# Side-chain changes in a minibinder against a YARHG domain-containing protein

Target, a YARHG domain-containing protein from Hyphomicrobiales: MTVFRILSASIAAAVTATSLLAAPAALAQDYWSQSCGDLWYRRNAIYAANGYCFKTERALRVFGNNGCRFYVEADVPMSRAERAEIDIIRSVEARKGC

Starting design, an 89-residue minibinder: SMEEAEGLMEPLAKAFQGVVADPSSDDALKAFNKAFVDASTGVSQLNSKLRRELKRAGGKDPRVKEQLAVIKEMKAAQGAMLQTTLAII

In silico complex, binder last:
Amino acid sequence: MTVFRILSASIAAAVTATSLLAAPAALAQDYWSQSCGDLWYRRNAIYAANGYCFKTERALRVFGNNGCRFYVEADVPMSRAERAEIDIIRSVEARKGC
Amino acid sequence: SMEEAEGLMEPLAKAFQGVVADPSSDDALKAFNKAFVDASTGVSQLNSKLRRELKRAGGKDPRVKEQLAVIKEMKAAQGAMLQTTLAII
Repeated sequence: MTVFRILSASIAAAVTATSLLAAPAALAQDYWSQSCGDLWYRRNAIYAANGYCFKTERALRVFGNNGCRFYVEADVPMSRAERAEIDIIRSVEARKGC
Repeated sequence: SMEEAEGLMEPLAKAFQGVVADPSSDDALKAFNKAFVDASTGVSQLNSKLRRELKRAGGKDPRVKEQLAVIKEMKAAQGAMLQTTLAII
């Protein structure tokens, strides 16, 4: 398939530069195959890593609030990459009916 | 169908090229995110269908095995594009 071969060639060139650092993570990016619980965890782990102070019992039980700094979700500092991943996960959660 | 999955991969590749061309563009990133969700969902759903079909055939259907190998390549391509996108933006 011409399109598939072009995709493979383009990705090989770009991925060669970065794949040494994140090859295992590429396999973990199949969000659709993950459970609602796993998606919830991955999304909130990003918030936890950036100092969000959780309010729900579920999140408190899983992550805790030790050393948290931000009580308003919108105030949590995040990189563009972190925000993009959260947006993707939320989109997949919505499609799965989570 | 394989044709539907291939149809989802083409917009993803084009959106990825847009992000590579301008990693700071919010519009390019939004286009990539939508195309990625569409393609990854569609390819994963096809993968599930084909795996059920192979199981019903007793694990011995060379055409379905070949199609699953193509699906594996598509998933790898999707993952690599996402990983690169997250690294350059």

The starting design met a largely helical site through its second and third helices and nearby loops. The target presented nonpolar surface at Y31, W32, A81, A84, I88 and V92, along with charged groups at D30, R80 and R95. All structures and binding outcomes here were computed, and none was tested by experiment. Each candidate was made from, and compared with, the best design so far, called the template.

## 1. E to D at position 73

Binder E73, in helix 3, had no persistent contact with the target. Predicted binding was unchanged by shortening it to D. The new acid also stayed clear of the target, which probably explains the tolerance, although binder V37 lost contact with target V92. The starting design remained the template.

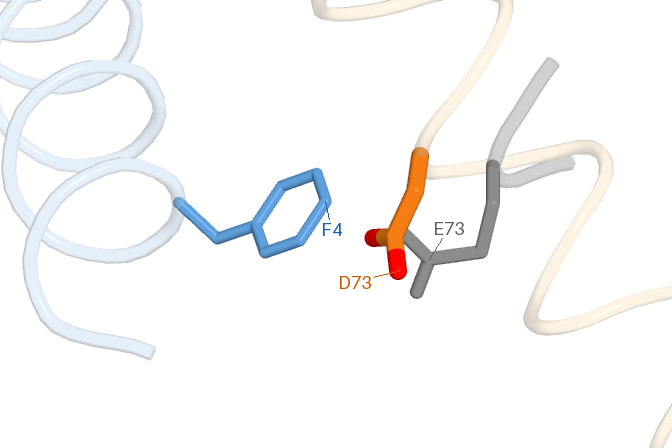
E to D at position 73 near target F4, with the old side chain in gray, the new one in orange and target residues in blue. Each close-up shows one of several predicted models, with close polar atoms joined by dashes; only those that persist from model to model count as bonds in the text.

## 2. S to N at position 24

Binder S24 lay in a loop and only grazed target R80. The predicted effect of N was neutral, and the mutation was not kept. The larger amide touched R80 just as lightly, apparently finding no new partner.

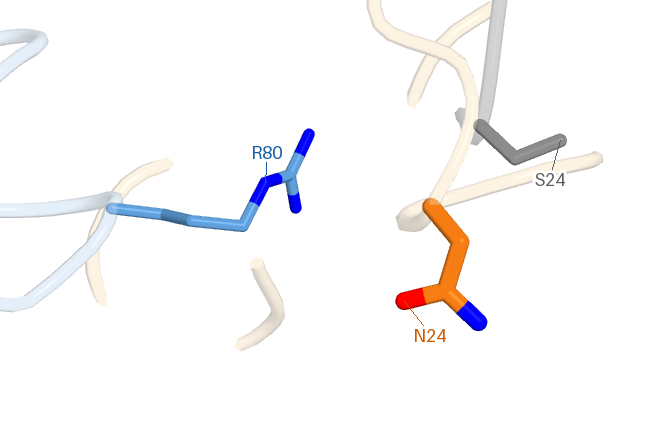
S to N at position 24, with target R80.

## 3. N to W at position 33

Binder N33, in helix 2, rested against target I88. With W in its place, predicted binding was greatly reduced, and the candidate was discarded. No reliable bound arrangement emerged. The indole ring may have been too bulky for the space between the two helices.

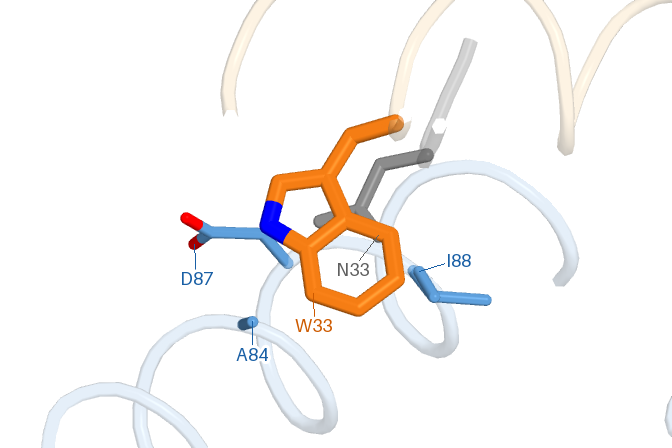
N to W at position 33, with target A84, D87 and I88.

## 4. A to F at position 80

Binder A80, in helix 3, made no lasting contact with the target. Substituting F left predicted binding unchanged, so the template stayed. The ring formed no stable contact either, suggesting that hydrophobic bulk adds little without a surface to settle against.

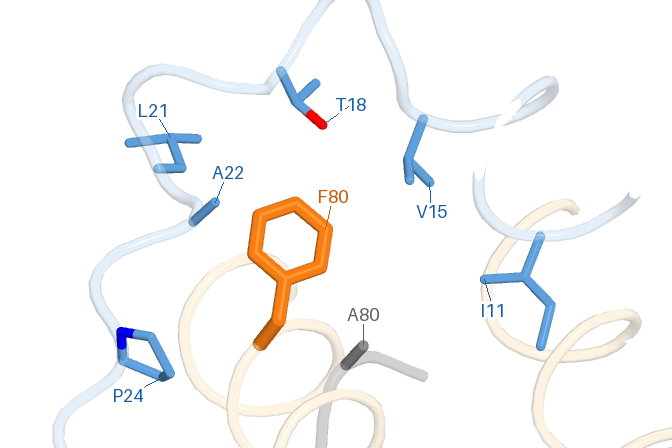
A to F at position 80, with target residues including V15, T18, L21 and A22.

## 5. V to Y at position 37 and I to W at position 89

Binder V37, in helix 2, nestled among target I88, S91, V92 and R95. The binder's terminal I89 lay against target R80 and A81 and made a backbone hydrogen bond with R80. The predicted effect was strongly negative, and both mutations were dropped. The complex could not be modelled with confidence. Either aromatic ring could have crowded a site fitted to an aliphatic residue, but their effects were not separated.

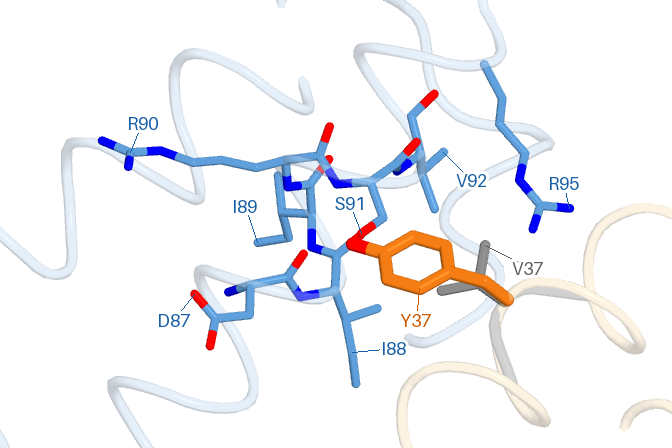
V to Y at position 37, with the variant laid onto the earlier design's pose beside target residues including I88, S91, V92 and R95.

## 6. T to R at position 84

Binder T84, in helix 3, did not engage the target. Predicted binding was unchanged with R, which was not retained. The arginine found no partner. Elsewhere, binder T41 gained a hydrogen bond to target R95 and binder K75 packed against target D30, while binder V37 and Q45 lost contact with target V92 and W32, respectively. These changes may have offset one another.

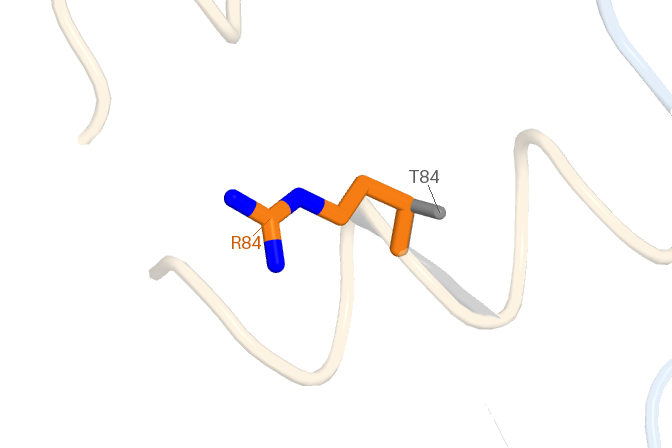
T to R at position 84, with the old binder laid onto the new pose and no target residue close enough to draw.

## 7. V to E at position 37 and E to D at position 73

Binder V37 occupied the patch formed by target I88, S91, V92 and R95, whereas binder E73 lay outside the interface. Predicted binding was sharply reduced, and the template was left as it was. No dependable pose was obtained. Because D73 alone had been neutral, E37 was the likely cause: a carboxylate is costly to bury against I88 and V92, even with R95 nearby.

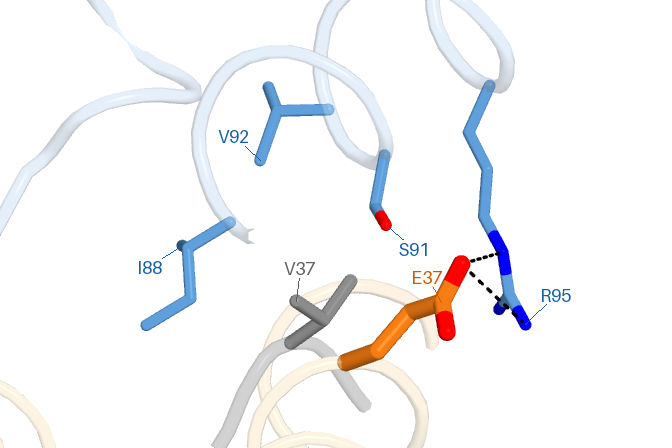
V to E at position 37, with target I88, S91, V92 and R95.

## 8. T to M at position 41 and M to A at position 81

Binder T41, in helix 2, leaned on target W32, and binder M81, in helix 3, had no regular contact. The pair had a neutral predicted effect and was set aside. M41 reached both W32 and R95 of the target, while binder A81 touched nothing across the interface. Binder F16 picked up target I11, but binder V37 lost target I88 and V92, and binder Q45 lost W32. The added reach may have been cancelled by looser neighbouring packing.

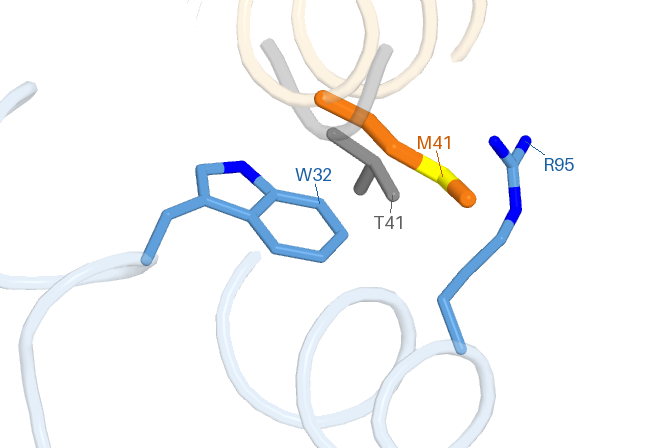
T to M at position 41, with target W32 and R95.

## 9. S to Q at position 40

Binder S40, in helix 2, made no consistent contact with the target. With Q, predicted binding was improved, and this candidate became the template. Q40 hydrogen-bonded to the backbone of target Q29, Y31 and W32 and lay against D30 and W32. Glutamine probably spanned a gap that serine could not, bringing an amide that both donates and accepts hydrogen bonds to the target's main chain.

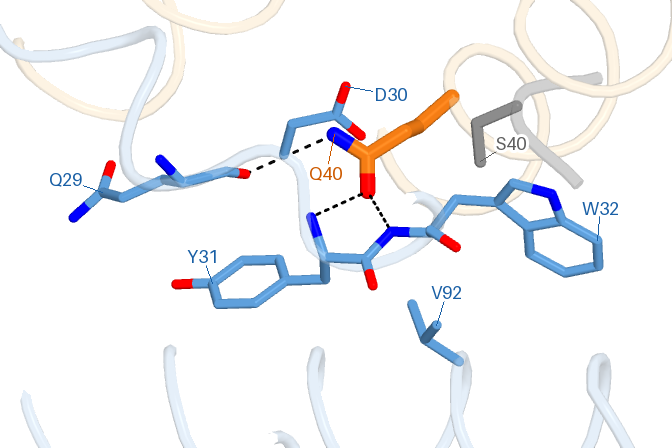
S to Q at position 40, with target Q29, D30, Y31, W32 and V92.

## 10. A to E at position 76

Binder A76, in helix 3, formed no stable interaction with the target. The change to E left predicted binding unchanged and was not carried forward. The glutamate was likewise unpaired, and its charge presumably remained in solvent.

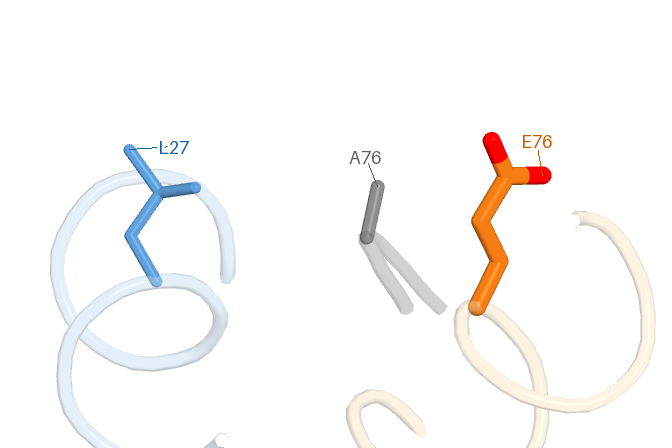
A to E at position 76, with target L27.

## 11. L to V at position 86 and I to L at position 89

Near the binder's C-terminus, L86 in helix 3 covered target A81, while I89 contacted target R80 and A81 and held the backbone hydrogen bond to R80. The predicted effect was negative and large, so neither mutation was kept. V86 only brushed A81. L89 still lay against R80 and A81 but lacked the hydrogen bond, and binder A80 gained contact with target V15. Shorter reach at 86, altered branching at 89, or both may have loosened this end of the interface.

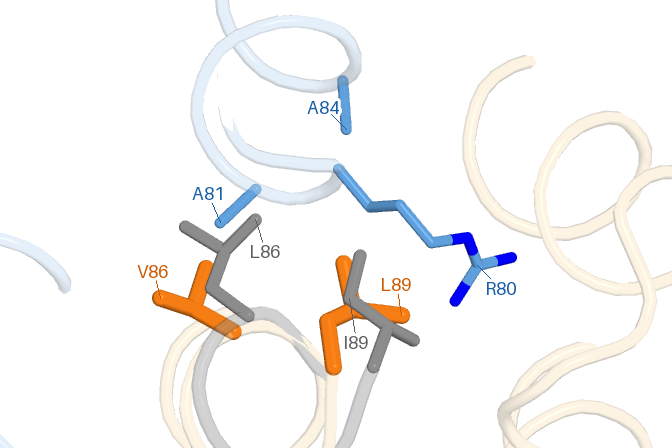
L to V at position 86 and I to L at position 89, with the old binder laid onto the new pose beside target R80, A81 and A84.

## 12. T to I at position 41 and V to L at position 64

Binder T41 touched target W32, while binder V64, in helix 3, was not part of the interface. Together the mutations improved predicted binding, and both entered the template. I41 contacted target W32 and R95, and L64 made no target contact. Binder Q40 added packing against target Y31, while binder V37 lost R95.

Isoleucine keeps threonine's branching without its hydroxyl, which may suit the indole of W32 and the aliphatic stem of R95. However, M41 had reached the same residues without a predicted gain, so these contacts alone did not explain the result, and L64 may have contributed.

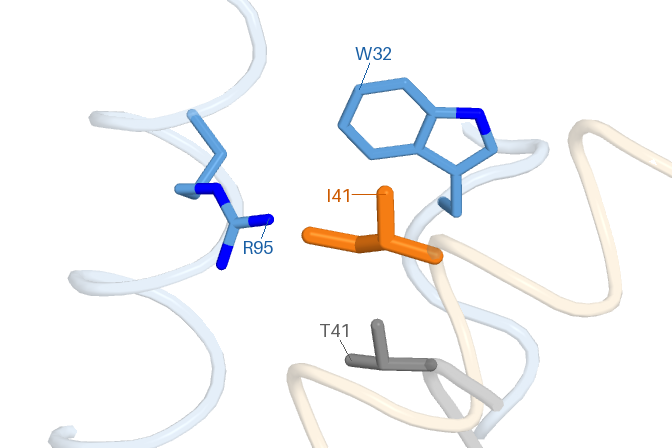
T to I at position 41, with target W32 and R95.

## 13. S to E at position 24

Binder S24 still sat at the fringe of target R80. Predicted binding was unchanged by E, and the template kept its serine. The binder moved on the target, and its E6 met target L7, but E24 made only glancing contact with R80. As with N24, the side chain seemed poorly placed to engage the arginine, despite the opposite charge.

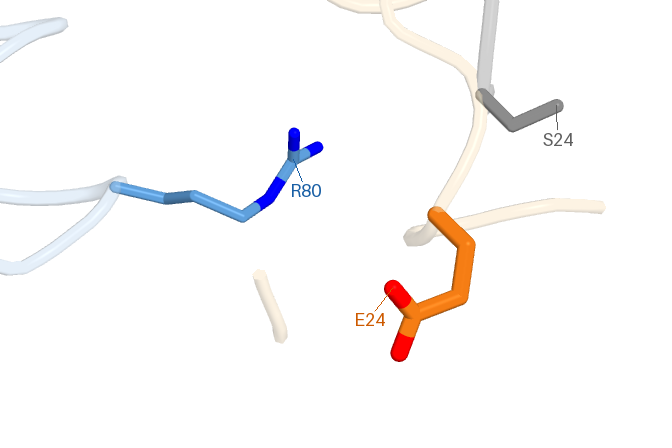
S to E at position 24, with target R80.

## 14. N to I at position 33 and Q to E at position 45

In binder helix 2, N33 contacted target I88 and Q45 contacted target W32. The predicted effect was positive, and the double mutant became the template. I33 lay against both A84 and I88 of the target, whereas E45 scarcely reached W32. The binder settled differently, with its S24 making a backbone hydrogen bond to target R80 and its L82 reaching target I88. Isoleucine plausibly matched this nonpolar patch without the bulk of tryptophan, although neither mutation was tried alone.

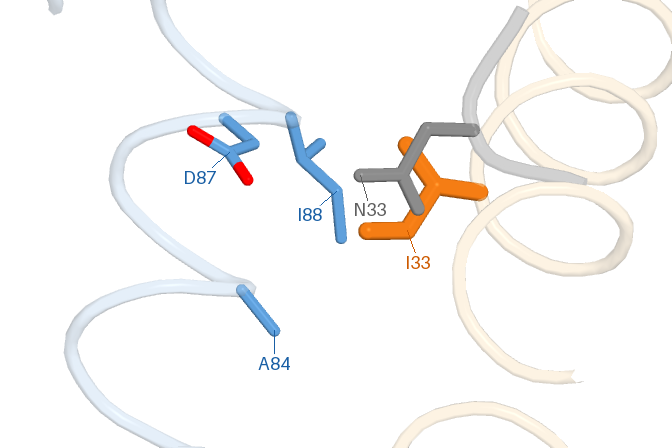
N to I at position 33, with target A84, D87 and I88.

## 15. Q to G at position 40 and G to A at position 79

Binder Q40 hydrogen-bonded to the backbone of target Q29, Y31 and W32, and binder G79, in helix 3, skimmed target A26 and Q29. Predicted binding was reduced, and the candidate was dropped. G40 had only marginal contact with target W32, as did A79 with target A25. The binder shifted, losing its S24 hydrogen bond to R80, its K75 salt bridge to D30 and its L82 contact with I88. Removing the amide was a likely cause, consistent with candidate 9, but glycine's weak helix preference or the added methyl at 79 could also have mattered.

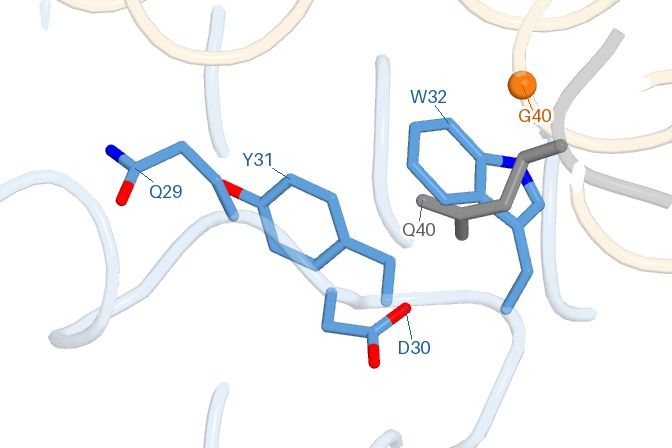
Q to G at position 40, with target Q29, D30, Y31 and W32.

## 16. K to V at position 75 and L to E at position 82

In binder helix 3, K75 formed a salt bridge with target D30, and L82 sat against target Q29, Y31 and I88. The pair had a negative predicted effect and was not adopted. V75 had no target partner, while E82 kept only Y31, to which it also hydrogen-bonded. In the altered pose, binder S44 hydrogen-bonded to D30 and binder Q40 lost its packing against W32. The new hydrogen bonds apparently did not make up for the lost charge pair and nonpolar contact, though the cost could not be assigned to either mutation.

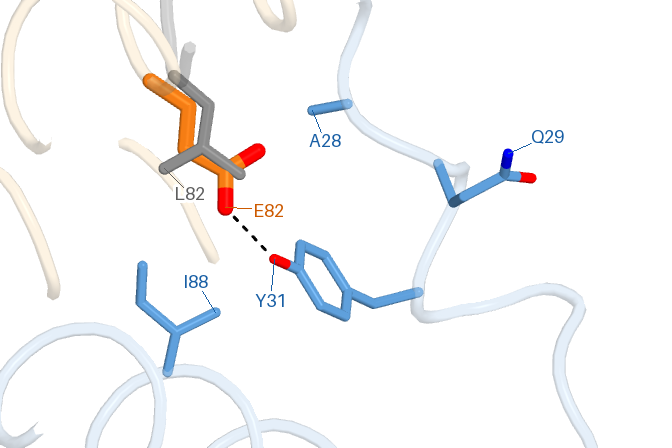
L to E at position 82, with target A28, Q29, Y31 and I88.

## Best design and target preferences

Best design overall, from candidate 14: SMEEAEGLMEPLAKAFQGVVADPSSDDALKAFIKAFVDAQIGVSELNSKLRRELKRAGGKDPRLKEQLAVIKEMKAAQGAMLQTTLAII

It carried I33, Q40, I41, E45 and L64. Its interface was modelled with confidence, and predicted binding was greatly improved over the starting design.

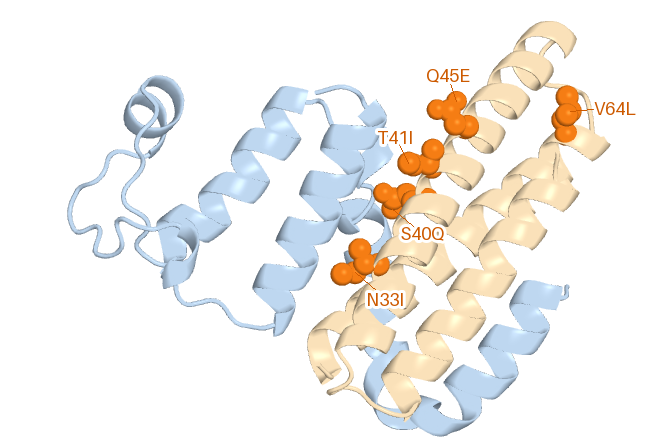
The final complex, with the target in pale blue, the binder in pale orange and side chains differing from the start as orange spheres.

The predictions favored a nonpolar face on binder helix 2, with L29, I33, F36 and V37 covering target Y31, A84, I88, S91 and V92, and I41 lying against W32 and R95. Position 40 called for a polar side chain long enough to reach the target backbone around Q29 to W32, and Q there was the only mutation shown to improve predicted binding on its own. Binder L82, L86 and I89 extended the nonpolar surface. Around it, binder D26, D38 and K75 paired with target R80, R95 and D30, respectively, and R80 also made backbone hydrogen bonds with binder P23, S24 and I89.

The predictions argued against W at 33 and an acid at 37. They also disfavored, as pairs, aromatic residues at 37 and 89, V86 with L89, G40 with A79, and V75 with E82. The substitutions tried at binder positions 24, 73, 76, 80 and 84 offered no predicted benefit.